Designing a minibinder for a YubB ferredoxin-like domain

The target is a YubB ferredoxin-like domain-containing protein from Methylobacterium.

Target sequence: MGAMTTIRMALSGEAGDIDAFLAAHVRPASGGGHTLDFDTLLACDHSRSWEGMYEAWGCRSHGWDFEVVTRIPTTVELRFEVKGAEARAEPVLAEIARRYPGLFGTFAMVPDTETWAAQGLLHEGKLHLQEAEWTEAMYALVEGHAYGEAPGEED

Starting binder sequence: MEPRAMTDADKAALRAYLRDFARGEYTLEQFAILHRMVLEGPVRDFHAYYREIYDSGDPADEAIRREFR

Every structure and binding outcome here is a computer prediction rather than a measurement.

What happens if the binder's second helix takes two polar mutations, Phe31Asn and His35Glu? The starting design cannot be placed reliably on the target, so the original contacts are unknown. The pair ranks lower and is dropped. Its placement is also uncertain, and neither mutation can be blamed alone.

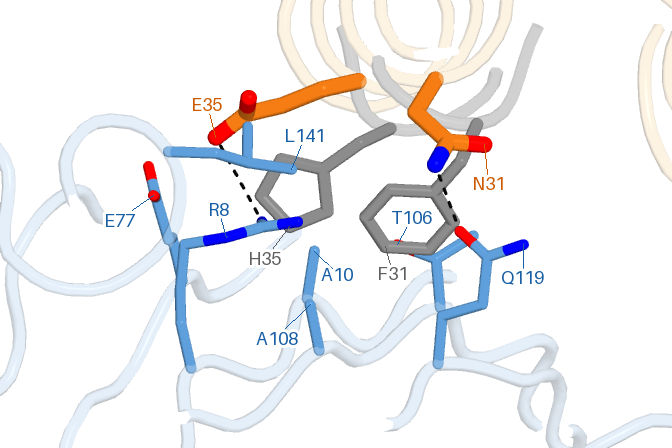
Phe31Asn and His35Glu near target Glu77, Thr106 and Leu141, with old side chains in gray, new ones in orange and target residues in blue. Only one of the repeated predictions is pictured each time, with dashes for its possible hydrogen bonds; some don't hold up in repeat predictions, and the text doesn't count them.

How does the binder fare with Phe21Tyr in helix 1 and Leu39His in helix 2? Neither original residue has an identifiable partner. The step is a predicted loss. Both mutations make a hydrophobic side chain more polar, which may be the cost, but there is no dependable structure to check this against.

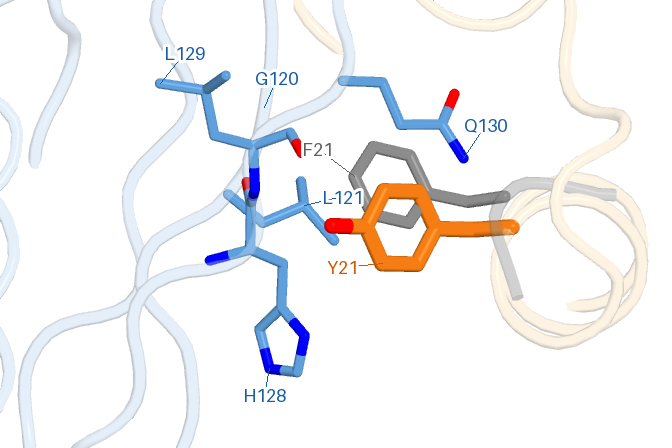
Phe21Tyr with target Gly120, His128, Leu129 and Gln130.

What about placing charges in helix 2 through Phe31Glu and Val38Lys? Both replace nonpolar residues whose contacts are unresolved. Together they are expected to reduce affinity. The binding position stays unclear, though charges would be costly if these sites need to be shielded from water.

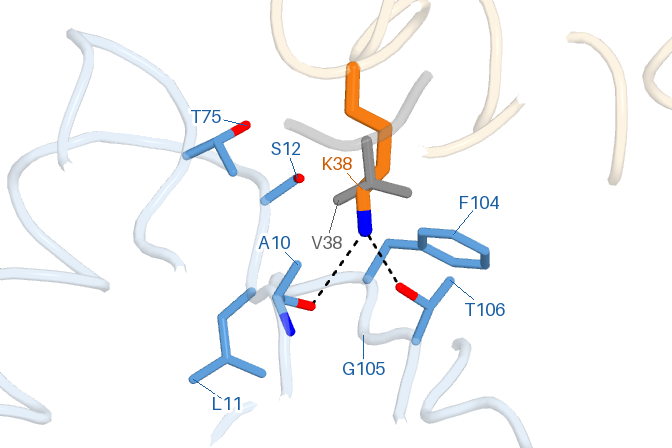
Val38Lys with target Ala10, Leu11, Ser12 and Phe104.

Does removing a charge from helix 4 with Glu67Gln matter? What the glutamate touches cannot be told. The ranking hardly moves, and the starting sequence remains the working design. The glutamine is modelled with a hydrogen bond to target His128, but this brings no evident advantage.

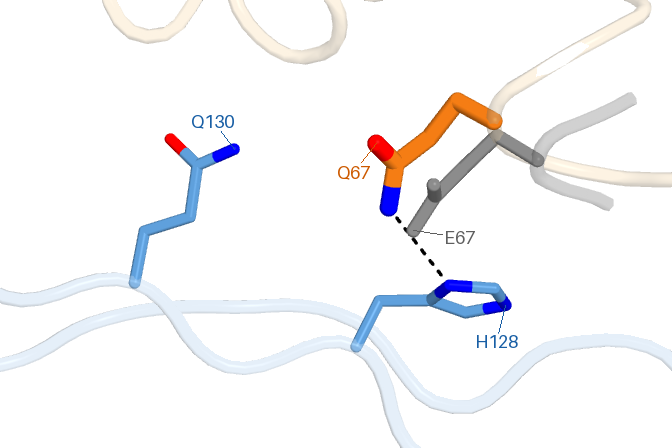
Glu67Gln with target His128 and Gln130.

What follows from combining His47Tyr in helix 3 with Phe68Gln in helix 4? The partners of both old rings are undetermined. This variant ranks lower and has no trustworthy placement either. Losing a large hydrophobic side chain is one possible cause, although its effect cannot be separated from that of the tyrosine.

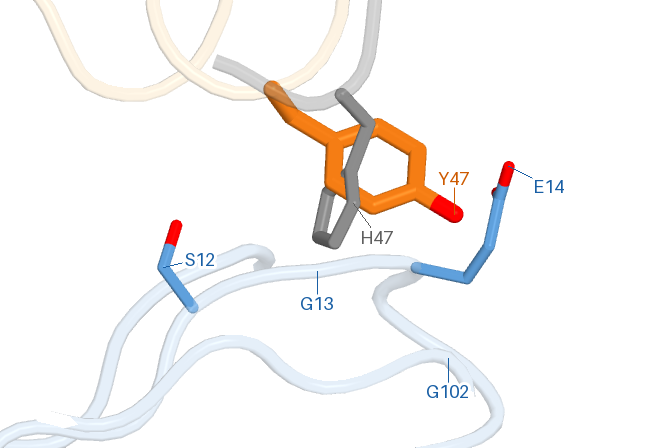
His47Tyr, with the old binder laid onto the new pose, near target Ser12, Glu14 and Gly102.

How do His35Arg in helix 2 and Phe46Thr in helix 3 behave together? Again, no contacts can be assigned to the original residues. Predicted binding is about the same, and the pair is set aside. With the complex still uncertain, there is no telling whether both mutations are neutral or their effects cancel.

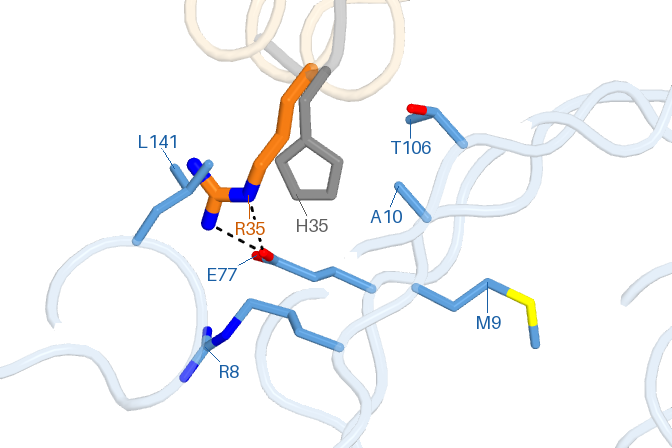
His35Arg with target Arg8, Glu77 and Thr106.

What does Tyr50Phe do in helix 3? It removes only a hydroxyl group, from a tyrosine with no assignable contacts. The result is a large predicted gain, and this becomes the working design. The binder now has a well-defined position, with its Phe50 against target Phe104 and His123. Burying a hydroxyl without a good hydrogen-bond partner is costly, so the plain ring probably suits this aromatic patch better.

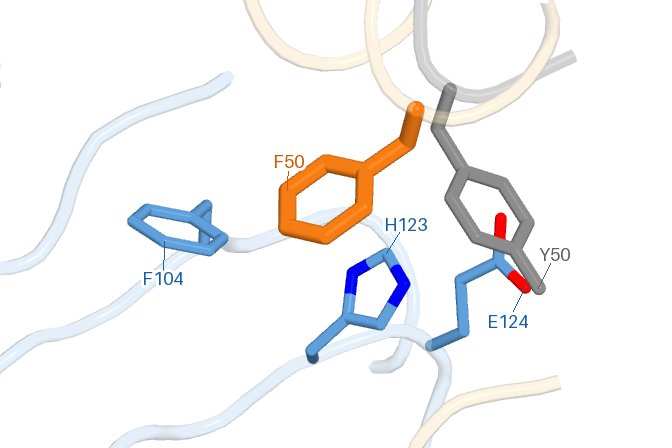
Tyr50Phe with target Phe104, His123 and Glu124.

What comes of shortening two loop residues with Met1Ser and Tyr26Ala? Binder Met1 grazes target Thr70 and Ile72. Binder Tyr26 lies against target Gln119, Gln130 and Ala132 and hydrogen-bonds to the backbone of target Glu131. The pair ranks higher, and both mutations are carried forward. Ser1 has no lasting contact, and Ala26 only brushes the two glutamines. The backbone of binder Arg69 gains a hydrogen bond to target Lys126, while binder His47 and Tyr54 lose theirs to target Gly102 and His123, respectively. These contacts do not readily explain the gain, and neither mutation can take sole credit.

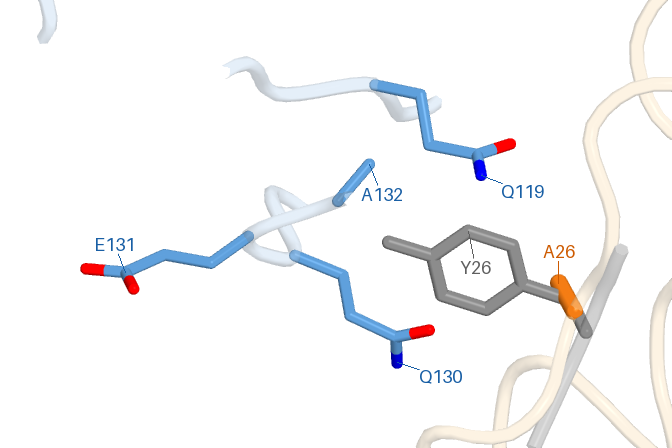
Tyr26Ala with target Gln119, Gln130, Glu131 and Ala132.

How does helix 2 respond to Leu34Val? The leucine rests against target Thr106. The variant ranks about level with the working design and is not kept. The shorter valine scarcely reaches that threonine, and binder Phe21 loses contact with target Leu129, while binder His47 regains its bond to the backbone of target Gly102. These small shifts may offset each other.

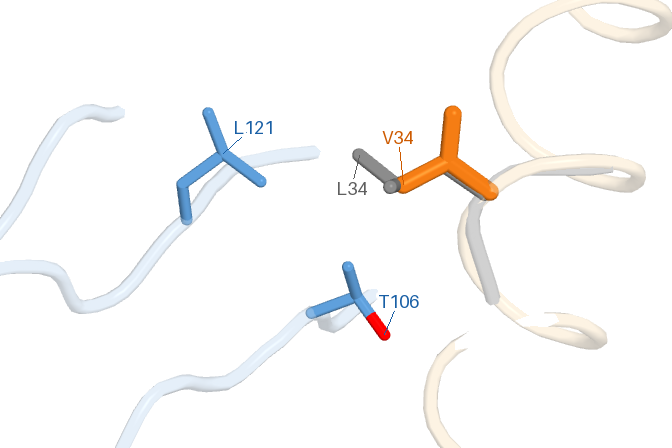
Leu34Val with target Thr106 and Leu121.

What does His35Arg do on its own? In the working design, this helix 2 histidine touches target Ala10 and hydrogen-bonds to target Glu77 and Thr106. Expected affinity is essentially unchanged, so histidine stays. Arginine forms a salt bridge with target Glu77 and meets target Leu141, but it also comes close to the positive charge of target Arg8. That repulsion, along with the lost bond to the threonine, may cancel the benefit of the salt bridge.

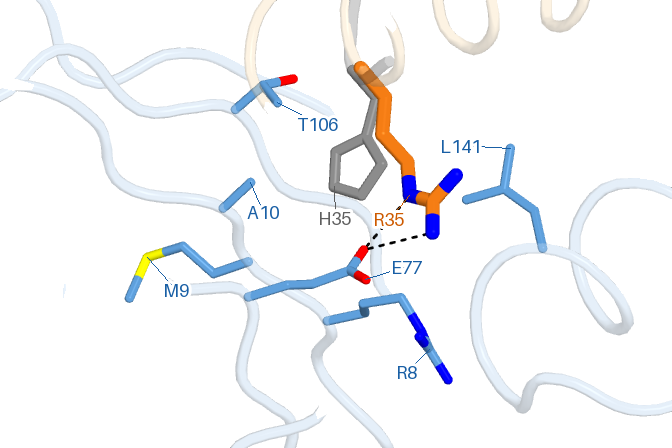
His35Arg with target Arg8, Ala10, Glu77, Thr106 and Leu141.

What is the effect of Phe68Ser in helix 4? The phenylalanine sits against target Leu121 and His128. The mutation is expected to reduce affinity. Serine makes only a glancing contact with target Lys126, which suggests that a small polar group cannot stand in for the ring that covers this part of the target.

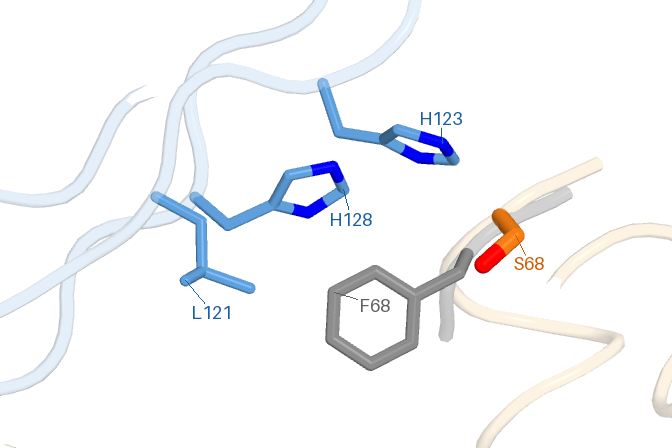
Phe68Ser with target Leu121, His123 and His128.

How does an aliphatic side chain compare with a ring in Phe46Leu? This helix 3 phenylalanine leans on target Phe104. The two designs rank about equally, and phenylalanine is retained. Leucine reaches the same target ring, and the backbone of binder Val38 adds a hydrogen bond to target Thr75. In this setting, either hydrophobic side chain seems sufficient.

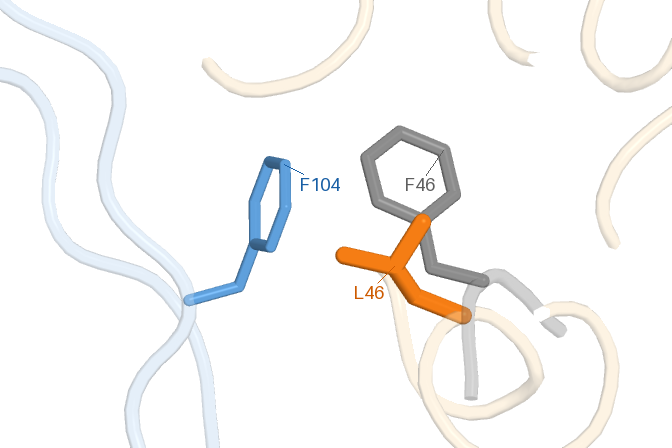
Phe46Leu with target Phe104.

What happens when Gly41Ile adds a side chain to the loop between helices 2 and 3? The glycine has only faint contact with target Ser12 and Thr75. The variant ranks far higher and becomes the working design. Ile41 hydrogen-bonds through its backbone to target Ser12. Binder Leu34, His35 and Val38 gain contacts with target Phe104, Met9 and Leu11, respectively, although binder Arg69 loses its bond to target Lys126. Isoleucine allows fewer backbone shapes than glycine, so it may steady the loop and seat helix 2 more closely on the target's strands.

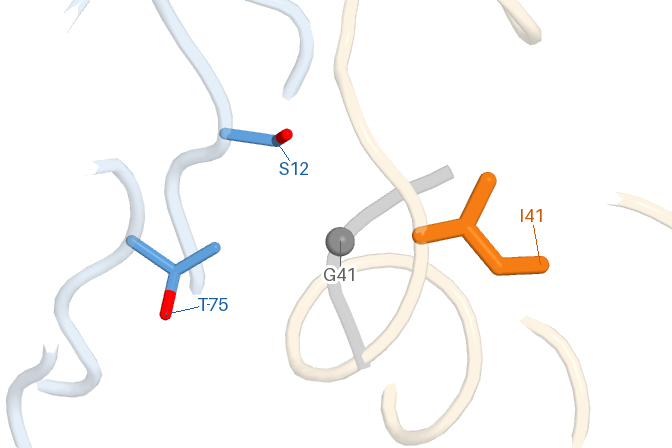
Gly41Ile with target Ser12 and Thr75.

How does Leu14Arg play out in helix 1? The leucine only skims target Phe104. The step brings a large predicted loss. Arginine finds no stable target partner, and binder Pro3, Leu34 and Val38 lose contacts with target Ile72, Phe104 and Leu11, respectively, though binder Tyr54 now meets target His123. The leucine probably helps hold the binder's own helices together, so a charge here could disturb the interface from behind.

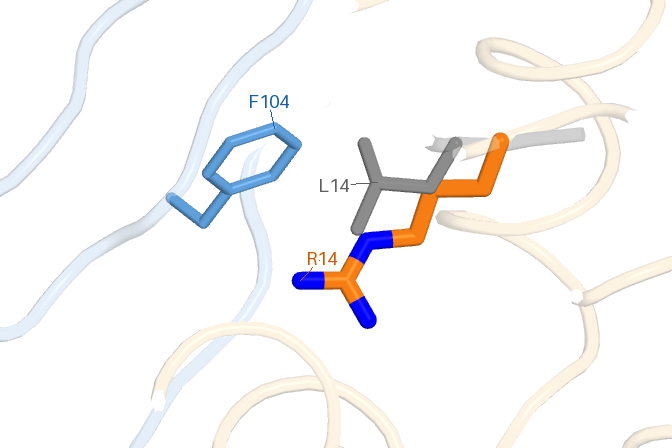
Leu14Arg with target Phe104.

What about Pro42Lys, in the loop after helix 2? The proline lightly contacts target Ser12. Predicted affinity holds about steady, and the mutation is not adopted. Lysine makes no persistent contact. Binder Ile41 loses its hydrogen bond to target Ser12, and binder Val38 and Leu34 draw away from target Ser12 and Phe104. Since this costs so little, that hydrogen bond alone is unlikely to explain the benefit of Gly41Ile.

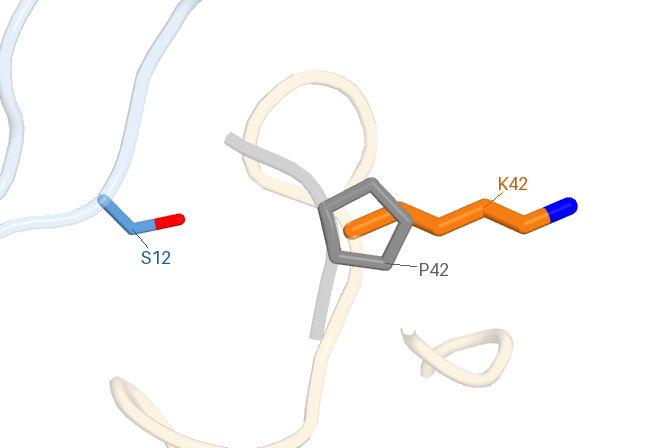
Pro42Lys with target Ser12.

Where does Tyr17Lys in helix 1 leave the design? The tyrosine hydrogen-bonds to target Gln119 and lies against target Leu121. The variant ranks lower. Lysine keeps the hydrogen bond but gives up the leucine contact, so the ring's nonpolar surface probably matters. Helix 2 of the binder also trades contacts, gaining them at target Arg8 and Leu141 and losing them at target Met9 and Thr106.

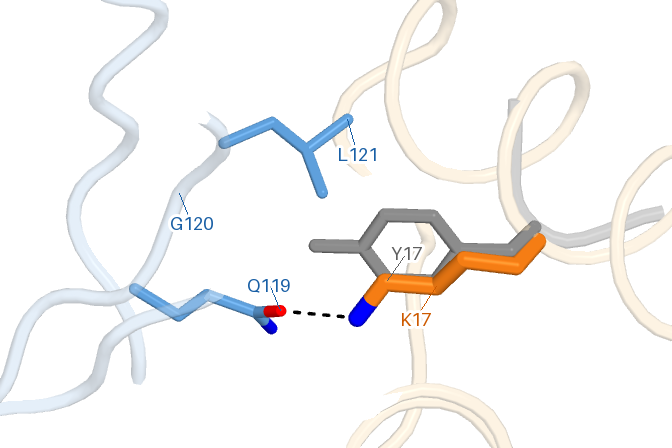
Tyr17Lys with target Gln119, Gly120 and Leu121.

How does Phe46Leu fare now that the binder carries Ile41? The phenylalanine still rests on target Phe104. This time the mutation is a predicted loss. Leucine keeps that contact, and binder His47 joins it, but binder Leu34 parts from target Phe104 and binder Val38 from target Leu11 and Ser12. The larger ring may support the closer fit of helix 2 that comes with Ile41, which would explain why the same swap is neutral without it.

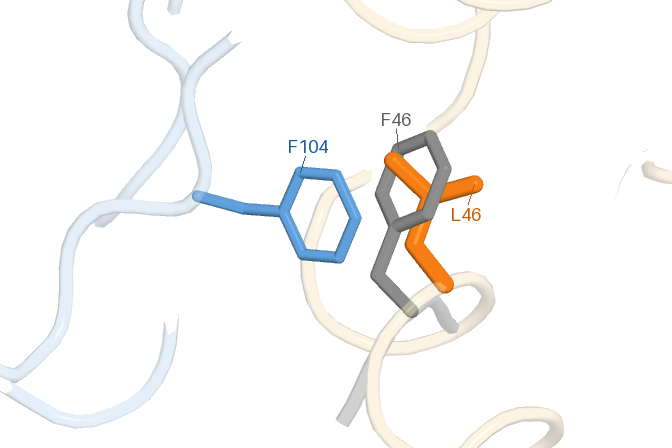
Phe46Leu beside target Phe104.

Does Pro3Ala, in the binder's opening loop, make a difference? The proline nestles against target Ile72. The ranking is much the same, and proline stays. Alanine hardly reaches the isoleucine, while the backbone of binder Leu39 picks up a hydrogen bond to target Thr75. The proline contact appears to be minor or easily compensated.

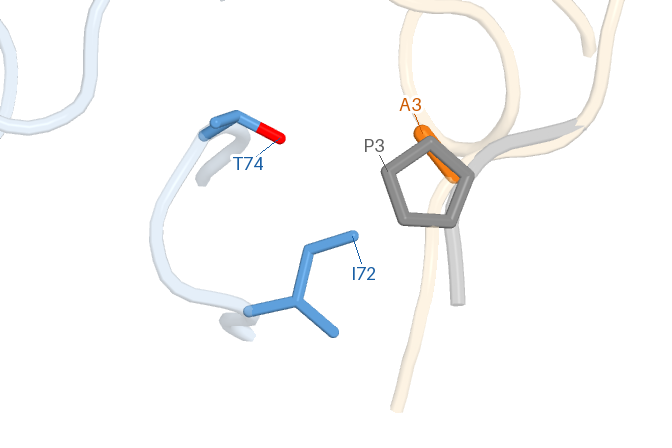
Pro3Ala with target Ile72 and Thr74.

What does Leu39Asn change in helix 2? The leucine contacts target Ala10 and Glu77. Neither a gain nor a loss is predicted, and the working design stands. Asparagine leaves the alanine, stays against the glutamate and forms a backbone hydrogen bond to target Thr75, plausibly an even trade.

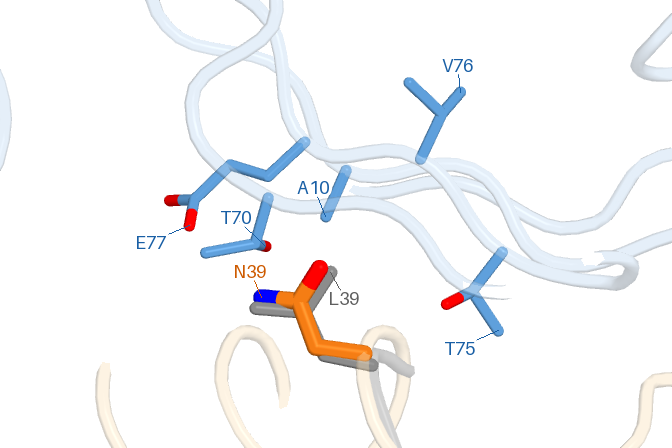
Leu39Asn with target Ala10, Thr75 and Glu77.

The best design of the series carries Met1Ser, Tyr26Ala, Gly41Ile and Tyr50Phe. It ranks far higher than the start, and its interface is modelled with confidence.

Final binder sequence: SEPRAMTDADKAALRAYLRDFARGEATLEQFAILHRMVLEIPVRDFHAYFREIYDSGDPADEAIRREFR

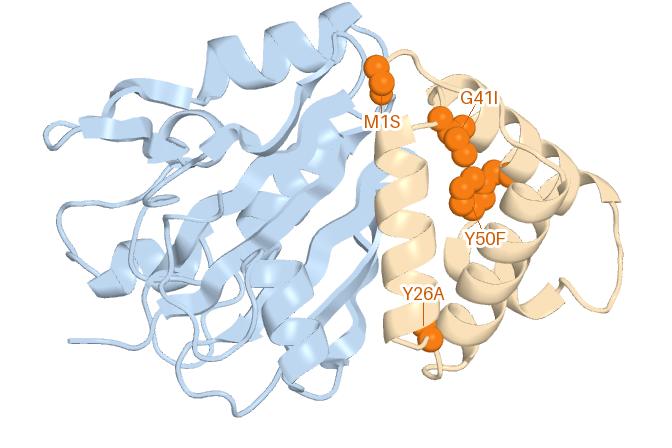
The whole final complex, with the target in pale blue, the binder in pale orange and side chains that differ from the start as orange spheres.

For this target, the predictions favor a binder that lays hydrophobic side chains across the strands. Around target Phe104 and His123, they prefer phenylalanine to tyrosine at binder position 50 and, once Ile41 is present, phenylalanine to leucine at position 46. Around target Leu121, they favor the rings of binder Tyr17 and Phe68. Binder Phe21, Phe31 and Val38 also make broad contacts, though they are only ever changed in pairs of mutations. Binder His35 supplies hydrogen bonds to target Glu77 and Thr106, and arginine offers no advantage there.

The predictions also favor residues that seem to support this surface: isoleucine over glycine at binder position 41, and leucine at position 14. Positions 3, 34, 39, 42 and 67 each tolerate the single mutation tried, and small residues at 1 and 26 are favored as a pair. The changes to avoid are arginine at 14, a hydroxyl on the ring at 50, and polar or charged replacements for the rings at 17 and 68.